# Minibinder variants against [ribosomal protein bS18]-alanine N-acetyltransferase

The target is a bacterial [ribosomal protein bS18]-alanine N-acetyltransferase.

Target sequence: MASDVQIRLMDIPDIDGVLDVEHDSFPTPWTREAFYNEITKNQYAYYLVAVDGEKVIGYCGLWVIVDSSHITNIAVHSSMRREGIGEALLHGSMEMARMLGAERISLEVRVSNEPAQAMYRKFGFENGGIRKQYYTDNQEDALVMWVKL

Starting binder sequence: SEAEDLAQLQRLKDKFASLARKVAARAGIVDPLTRKLQDQYDAAFKELVDHVKDHIADRFKLAAYDDIWDIMKIVNPPRP

Here is the predicted structure of the unmutated complex.
């Protein structure tokens, strides 16, 4: 991980930086309003940012309801990939989920995204099934992965 | 009764899903109607989660959470 990178809870001032990561990472990004609502109105959402100095370089979204949790996304700006930032975000999200009382965490990942799958397996995630044609851009299947916390 | 609790679960899921679709149809719009729909969505979400927590037997909870995740993804779709 790059020196001086901090993992912390996302707050409203981070939204512009998160949007930069989002637009860098995805052809169909969430809107500003979606992120604003997620962090201010969804009492079960816990978003983390990776910050280098004052610059947001990644984020992870986590939903926690009682004893169950779900990662909505992990994104790292393309200029900072392969430096362990995704792993730091995943670790922080798993620690957050444990602290909030979750007993498991789940996610979806493209069947073609082997680097992300390898990272999740490194953290103990296991295959939990296939969701056919889950991603609407190219009708790609999702692999459901999960881990007991 | 368990049957009544499961029927209420379905009604609450249907209500939450209906509001999710309305909110999703107004993505990117900032006005009083969209704010009202968002508030209704948030309230329906809380009512549904509270019902699962308080009234749904453990053996049904994981499936109920999965349904809740799927409805939330109507508003916040997974990125391709």
């Amino acid at each position: 991980m790059a020196s001086d990178v901090q993992i912390r809870l996302m707050d409203i001032p981070d939204i512009d930086g998160v949007l930069d990561v989002e637009h860098d990472s995805f052809p169909t990004p969430w809107t500003r309003e979606a992120f604003y609502n997620e962090i201010t109105k969804n009492q079960y959402a816990y978003y983390l940012v990776a910050v280098d100095g004052e610059k947001v370089i990644g984020y992870c979204g986590l939903w926690v309801i009682v004893d169950s949790s779900h990662i909505t996304n992990i994104a790292v700006h393309s200029s900072m990939r392969r430096e362990g930032i995704g792993e730091a975000l995943l670790h922080g999200s798993m620690e957050m989920a444990r602290m909030l009382g979750a007993e498991r965490i789940s996610l979806e990942v493209r069947v073609s995204n082997e680097p992300a799958q390898a990272m999740y397996r490194k953290f103990g995630f296991e295959n939990g099934g296939i969701r056919k044609q889950y991603y609407t851009d190219n009708q790609e299947d999702a692999l459901v992965m999960w881990v007991k916390l | 009764s368990e049957a009544e609790d499961l029927a209420q679960l379905q009604r609450l899921k249907d209500k939450f899903a209906s509001l999710a679709r309305k909110v999703a149809a107004r993505a990117g719009i900032v006005d009083p109607l969209t704010r009202k729909l968002q508030d209704q969505y948030d309230a329906a979400f809380k009512e549904l989660v509270d019902h699962v927590k308080d009234h749904i037997a453990d053996r049904f909870k994981l499936a109920a959470y999965d349904d809740i995740w799927d409805i939330m993804k109507i508003v916040n779709p997974p990125r391709p």

All structures and binding outcomes here are computed predictions, not measurements.

## Step 1: Phe45→Gln and Lys73→Met

Together, Phe45→Gln and Lys73→Met strongly disfavor predicted binding, so the starting design remains our template. There, binder Phe45 rests against target Tyr44 and Ile65, while binder Lys73 pairs with target Glu108 and hydrogen-bonds to His70 and Tyr134. The variant cannot be placed reliably, and either loss could be responsible.

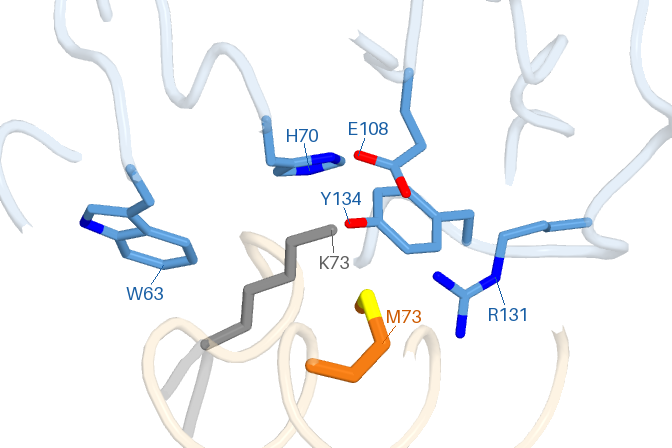
Lys73→Met overlaid on the earlier pose, with the old side chain gray, the new one orange, and target Trp63, His70, Glu108, Arg131 and Tyr134 blue. Here and below, any dashes link polar atoms that lie close in one sampled model; some don't hold up in repeat predictions, and the text doesn't count them.

## Step 2: Phe45→Asp

Phe45→Asp alone sharply decreases predicted affinity and is dropped. No dependable binding mode emerges, probably because a carboxylate is costly to bury against target Tyr44 and Ile65, which the ring on binder helix 2 covers.

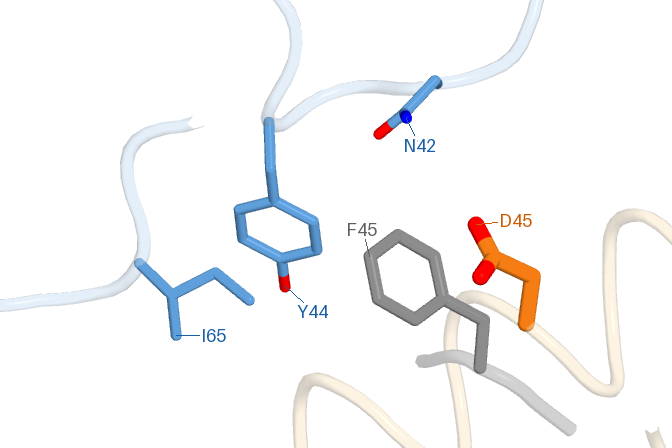
Phe45→Asp overlaid on the earlier pose, near target Asn42, Tyr44 and Ile65.

## Step 3: Ala63→Glu and Trp69→Phe

When Ala63→Glu and Trp69→Phe are introduced, predicted binding improves greatly, and both join the template. On binder helix 3, Phe69 meets the same target residues as the tryptophan: Trp63, Ile65, Ser68, Ser69 and His70. Binder Asp66 gains a salt bridge to target Arg104, and binder Ile68 reaches target Ile65. The smaller ring may seat the helix better, although binder Glu63, which makes no lasting contact, could contribute indirectly.

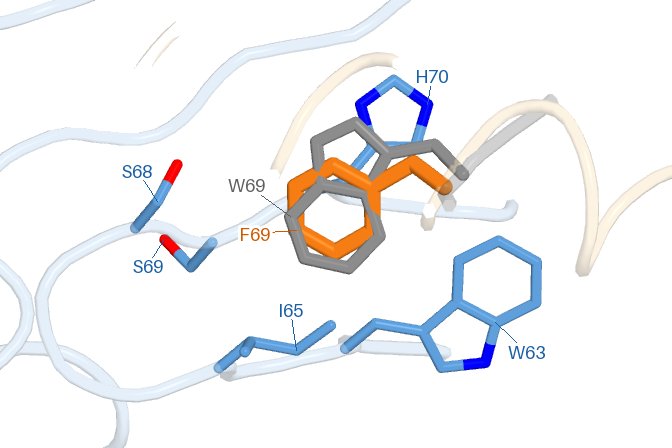
Trp69→Phe among target Trp63, Ile65, Ser68, Ser69 and His70.

## Step 4: Arg79→Asn and Pro80→Asn

The form with Arg79→Asn and Pro80→Asn is predicted to grip less tightly and is set aside. In the binder's tail, Asn79 hydrogen-bonds to target Glu22, Tyr59 and Asn73 but lacks arginine's salt bridge to Glu22, a plausible source of the loss. Binder residue 80 moves from target Thr28 and Asp137 to Phe26.

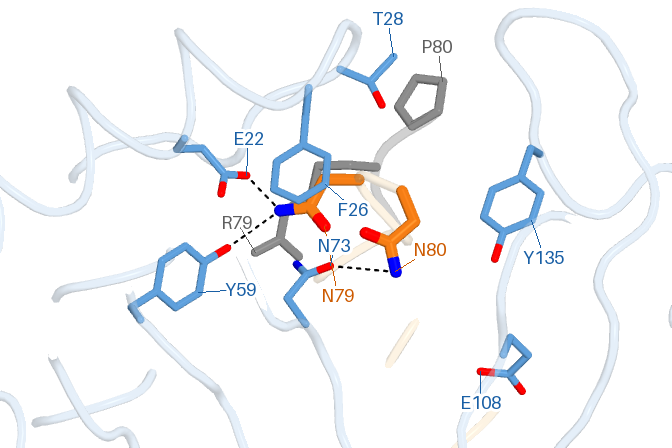
Arg79→Asn and Pro80→Asn with target Glu22, Phe26, Thr28, Tyr59 and Asn73.

## Step 5: Asp66→Glu and Phe69→Ala

In the modelled complex, Asp66→Glu with Phe69→Ala is strongly affinity-reducing, and neither is kept. The binder finds no convincing placement. Alanine presumably leaves a gap beside target Trp63 and His70, though the longer acid may also upset the bridge to target Arg104.

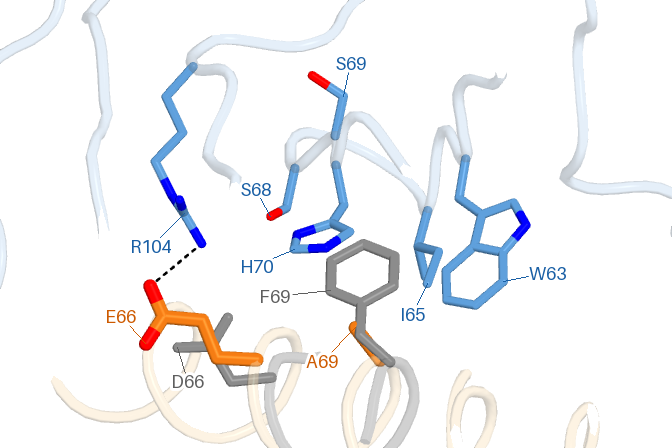
Phe69→Ala and Asp66→Glu with target Trp63, Ile65, His70 and Arg104.

## Step 6: Tyr65→Ser

The Tyr65→Ser substitution greatly reduces predicted affinity, so tyrosine stays. Its ring lies across target Ile65, Val66 and Ser68, whereas serine holds no stable contact. The binder shifts, with its Ala17 and Arg21 reaching target Gln43 while its Phe45 leaves target Tyr44 and Ile65. The tyrosine thus seems to help set the binder's orientation.

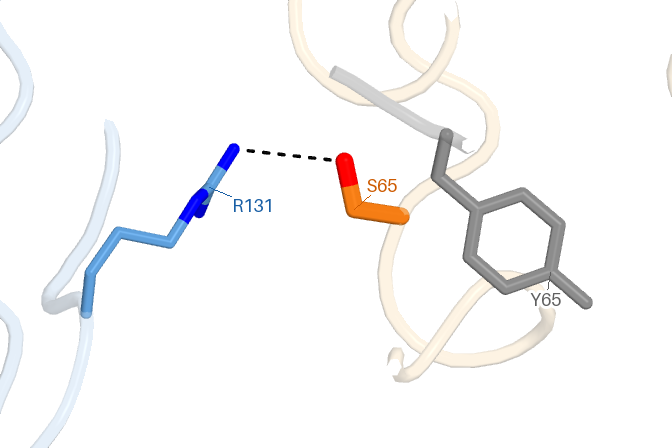
Tyr65→Ser, with the old binder overlaid on the new pose and target Arg131 drawn.

## Step 7: Gly28→Asp and Phe69→Met

Combining Gly28→Asp with Phe69→Met disfavors predicted binding, and the template stands. Asp28, in a binder loop, brings negative charge near target Glu33, which glycine only grazes. Binder Met69 keeps the ring's neighbors but may fill the space less snugly, so either repulsion or fit could matter.

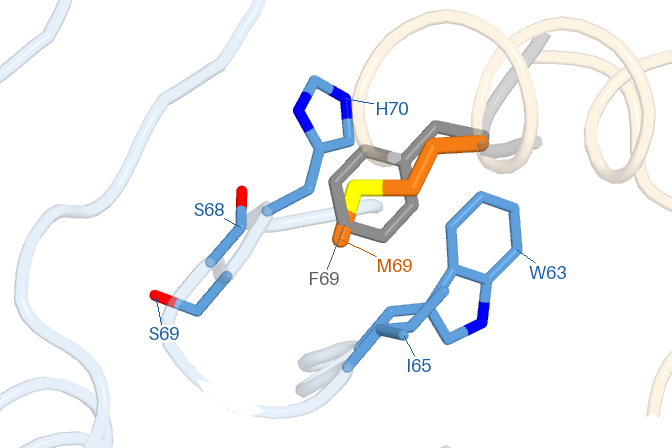
Phe69→Met among target Trp63, Ile65, Ser68, Ser69 and His70.

## Step 8: Phe45→Leu and Met72→Ser

Phe45→Leu and Met72→Ser together steeply decrease computed affinity and are discarded. With the resulting pose uncertain, we can only infer that the smaller side chains give too little nonpolar cover, at target Tyr44 and Ile65 for leucine or at target Trp63 for serine.

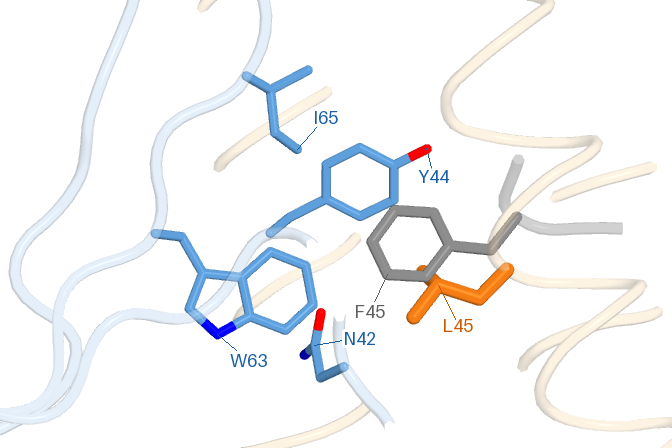
Phe45→Leu with target Asn42, Tyr44, Trp63 and Ile65.

## Step 9: Lys53→Asp and Pro80→Tyr

With Lys53→Asp and Pro80→Tyr introduced, predicted binding is essentially unchanged, and neither is adopted. Binder residue 53 touches target Val66 with either charge. Binder Tyr80 exchanges proline's contacts for target Phe26, Asn113, Ala116 and Tyr135, with no evident net benefit.

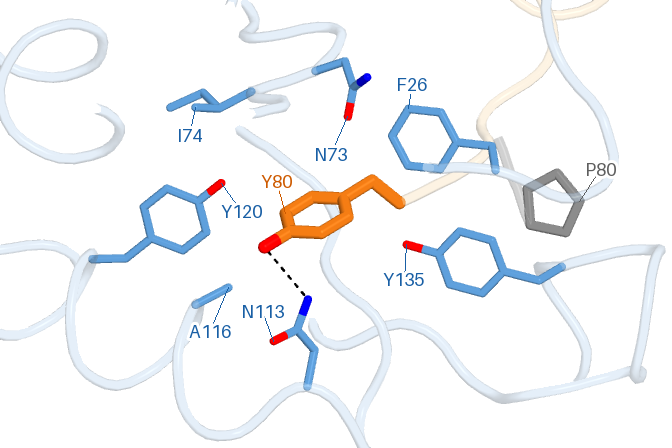
Pro80→Tyr, with the old binder overlaid on the new pose, near target Phe26, Asn113, Ala116 and Tyr135.

## Step 10: Asp42→Phe

The Asp42→Phe form is predicted to grip far more tightly and becomes the template. Where aspartate only brushes target Lys41, the ring settles against Lys41 and Asn42, probably using the lysine's hydrocarbon stem as a nonpolar surface. Binder Gln38 also gains a hydrogen bond to that lysine.

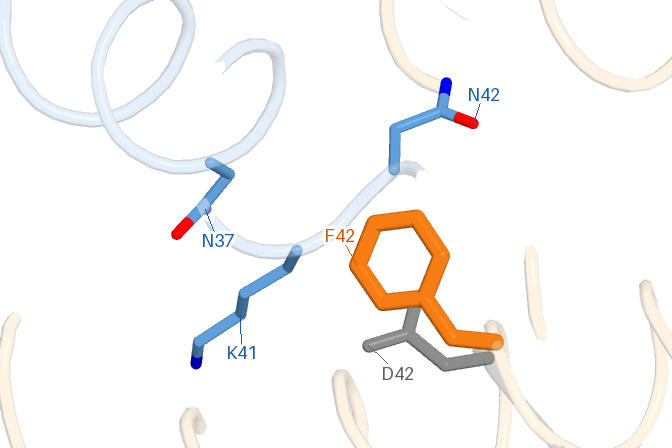
Asp42→Phe beside target Asn37, Lys41 and Asn42.

## Step 11: Phe42→Glu and Phe69→Gln

For the modelled complex, Phe42→Glu with Phe69→Gln is affinity-reducing, so both rings stay. Binder Glu42 still touches target Lys41 and Asn42, while binder Gln69 retains target Trp63 and His70 but loses Ile65, Ser68 and Ser69. Either polar replacement could weaken the packing.

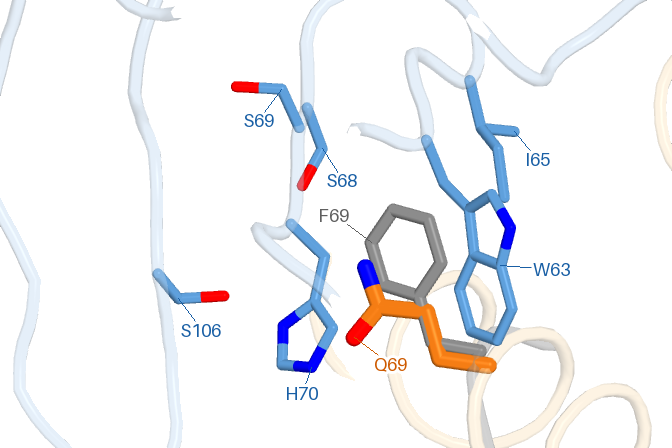
Phe69→Gln with target Trp63, Ile65, Ser68, Ser69 and His70.

## Step 12: Met72→Leu and Arg79→Tyr

The Met72→Leu and Arg79→Tyr substitutions greatly reduce expected affinity and are dropped. Binder Leu72 still meets target Trp63. Binder Tyr79 stays against target Phe26 and Asn73 but loses Trp30, the Glu22 salt bridge and the Tyr59 hydrogen bond, making it the likelier cause, though it is not tested alone.

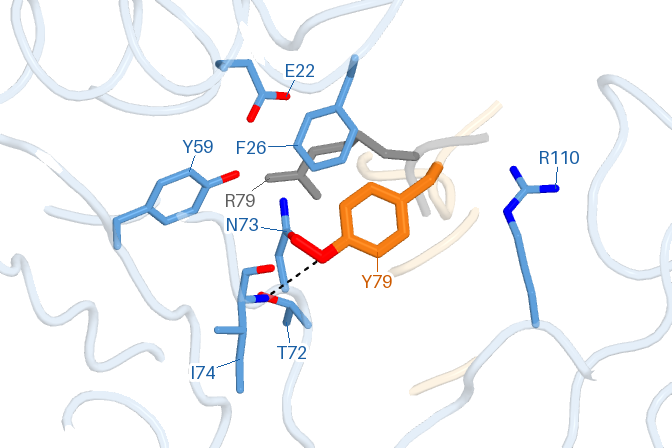
Arg79→Tyr with target Glu22, Phe26, Tyr59 and Asn73.

## Step 13: Gln38→Glu and Pro80→Asn

Gln38→Glu with Pro80→Asn favors predicted binding, and both enter the template. Binder Glu38 turns a hydrogen bond with target Lys41 into a salt bridge and also bonds to target Asn37. Binder Asn80 adds hydrogen bonds that proline's side chain cannot make, to target Asn73, Asn113 and the Ile74 backbone. Either site could supply the gain, and the result points toward Arg79→Asn as the liability in step 4.

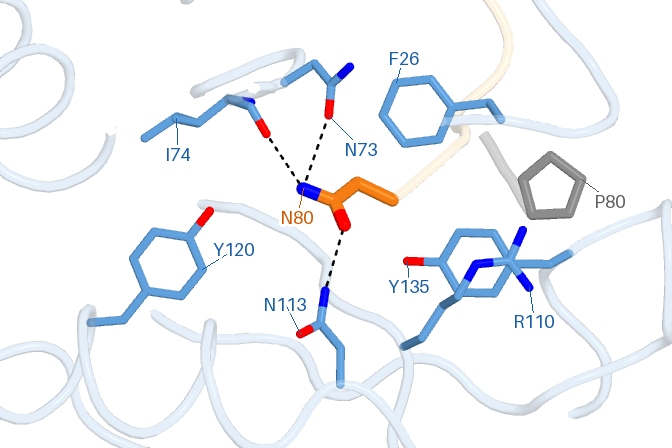
Pro80→Asn, with the old binder overlaid on the new pose, near target Phe26, Asn73, Ile74, Arg110 and Asn113.

## Step 14: Lys73→His and Asn80→Gln

The form with Lys73→His and Asn80→Gln is predicted to grip about as tightly, leaving the template as it is. Binder His73 hydrogen-bonds to target His70 and Glu108, giving up the salt bridge but perhaps easing repulsion from target Arg131. Binder Gln80 finds alternative partners in target Tyr120 and the Glu108 backbone.

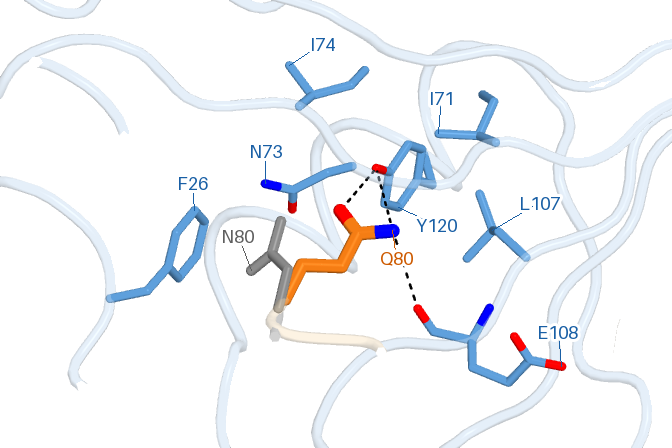
Asn80→Gln with target Phe26, Asn73, Glu108 and Tyr120.

## Step 15: Phe45→Met and Asn76→Phe

In the computed complex, Phe45→Met with Asn76→Phe is roughly affinity-neutral and is not kept. Binder Met45 holds target Tyr44 but loses Ile65, while binder Phe76 adds target Ala34 and Glu38 to its Trp30 and Trp63 contacts. A loss and a gain may cancel, or both edits may be mild.

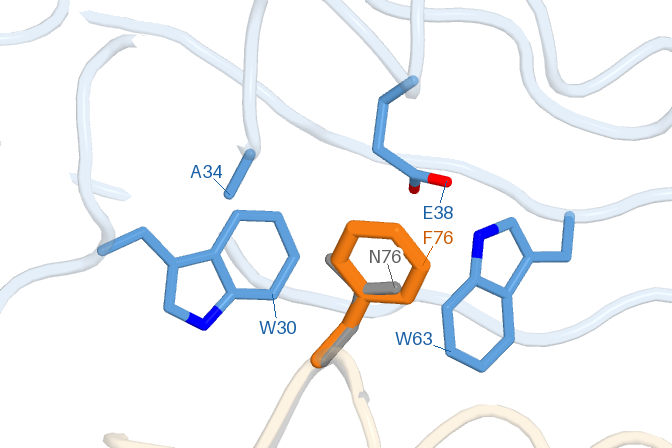
Asn76→Phe with target Trp30, Ala34, Glu38 and Trp63.

## Step 16: Lys53→Arg

The Lys53→Arg substitution is about neutral for predicted affinity, so lysine remains. Both side chains lean on target Val66, as aspartate does in step 9, suggesting an undemanding position.

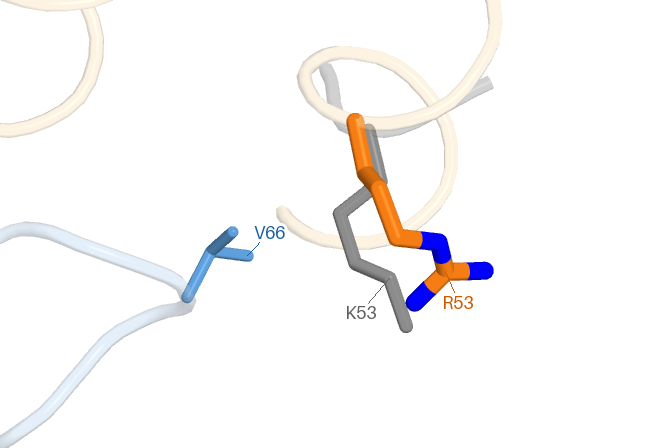
Lys53→Arg beside target Val66.

## Step 17: Phe42→Glu

On its own, Phe42→Glu disfavors predicted binding and is set aside. Glutamate keeps target Lys41 but loses the ring's contacts with Asn37 and Asn42. Both acids tried here fare worse than phenylalanine, so surface coverage appears to matter more than complementing the lysine's charge.

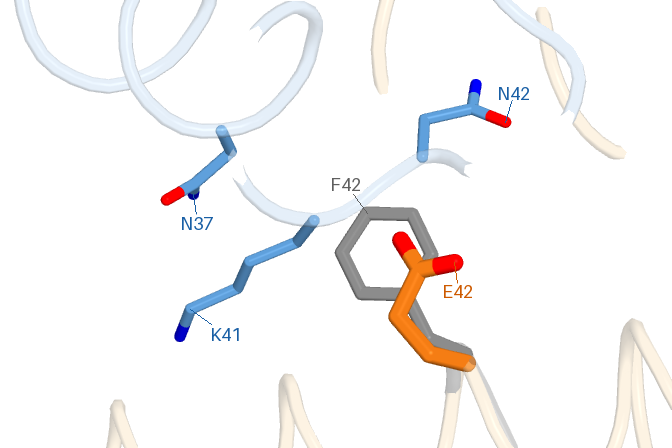
Phe42→Glu beside target Asn37, Lys41 and Asn42.

## Step 18: Ile68→Glu and Lys73→Gln

Ile68→Glu and Lys73→Gln together sharply decrease modelled affinity, and neither is retained. No reliable arrangement emerges. Glutamate would put a charge against nonpolar target Ile65, and glutamine would forfeit the bridge to target Glu108, so either could do the damage.

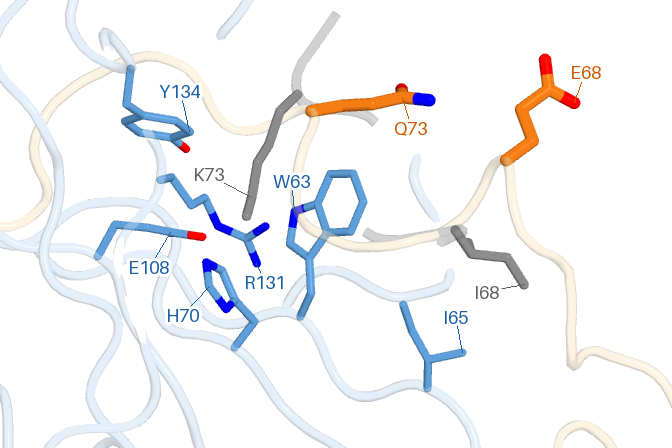
Lys73→Gln and Ile68→Glu with target Trp63, Ile65, His70 and Glu108.

## Step 19: Leu62→Thr

When Leu62→Thr is introduced, predicted binding is essentially unchanged, and the template keeps leucine. Both residues lie against target Arg104, which apparently accepts a smaller, more polar neighbor.

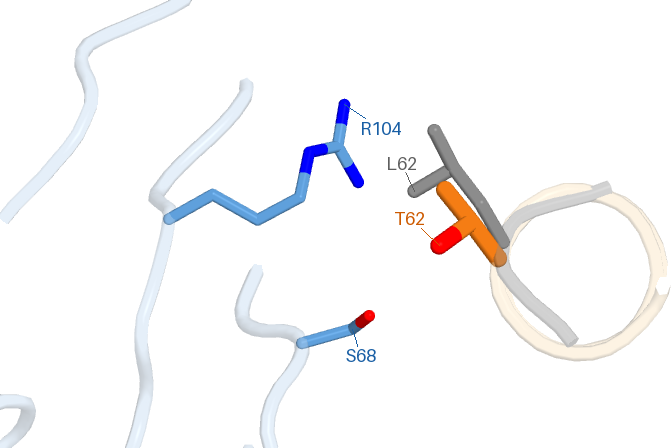
Leu62→Thr with target Ser68 and Arg104.

## The final design and what the target wants

The best design overall comes from step 13 and carries Gln38→Glu, Asp42→Phe, Ala63→Glu, Trp69→Phe and Pro80→Asn. It is predicted to bind far better than the start, with a confidently modelled interface.

Final sequence: SEAEDLAQLQRLKDKFASLARKVAARAGIVDPLTRKLEDQYFAAFKELVDHVKDHIADRFKLEAYDDIFDIMKIVNPPRN

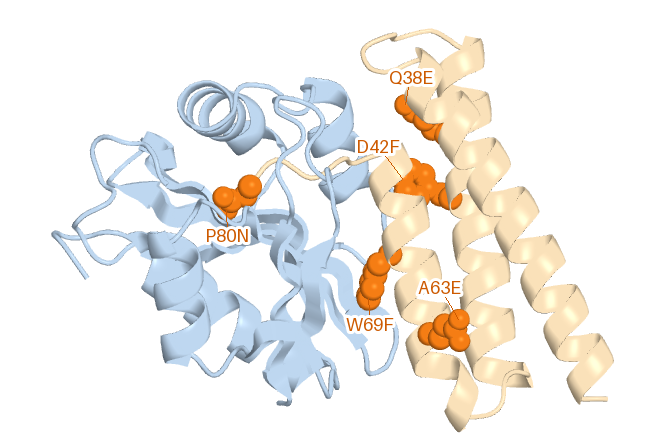
The final complex, with the target pale blue, the binder pale orange and side chains that differ from the start as orange spheres.

The predictions favor a nonpolar core of binder Phe45, Tyr65 and Phe69 over target Tyr44, Trp63, Ile65 and His70, flanked by binder Ile68 and Met72. Binder Phe42 extends this surface to target Lys41. Single edits support the rings at 42, 45 and 65, while the preference for phenylalanine at 69 rests on paired edits.

Around that core, paired edits suggest matched polar groups: an acid at binder 38 for target Lys41, lysine or histidine at binder 73 for target Glu108, arginine at binder 79 for target Glu22, and an amide at the fairly tolerant binder 80. Binder positions 53 and 62 look permissive. The predictions argue against acids at binder 42 and 45, small or polar replacements in the core, and probably losing the arginine at 79.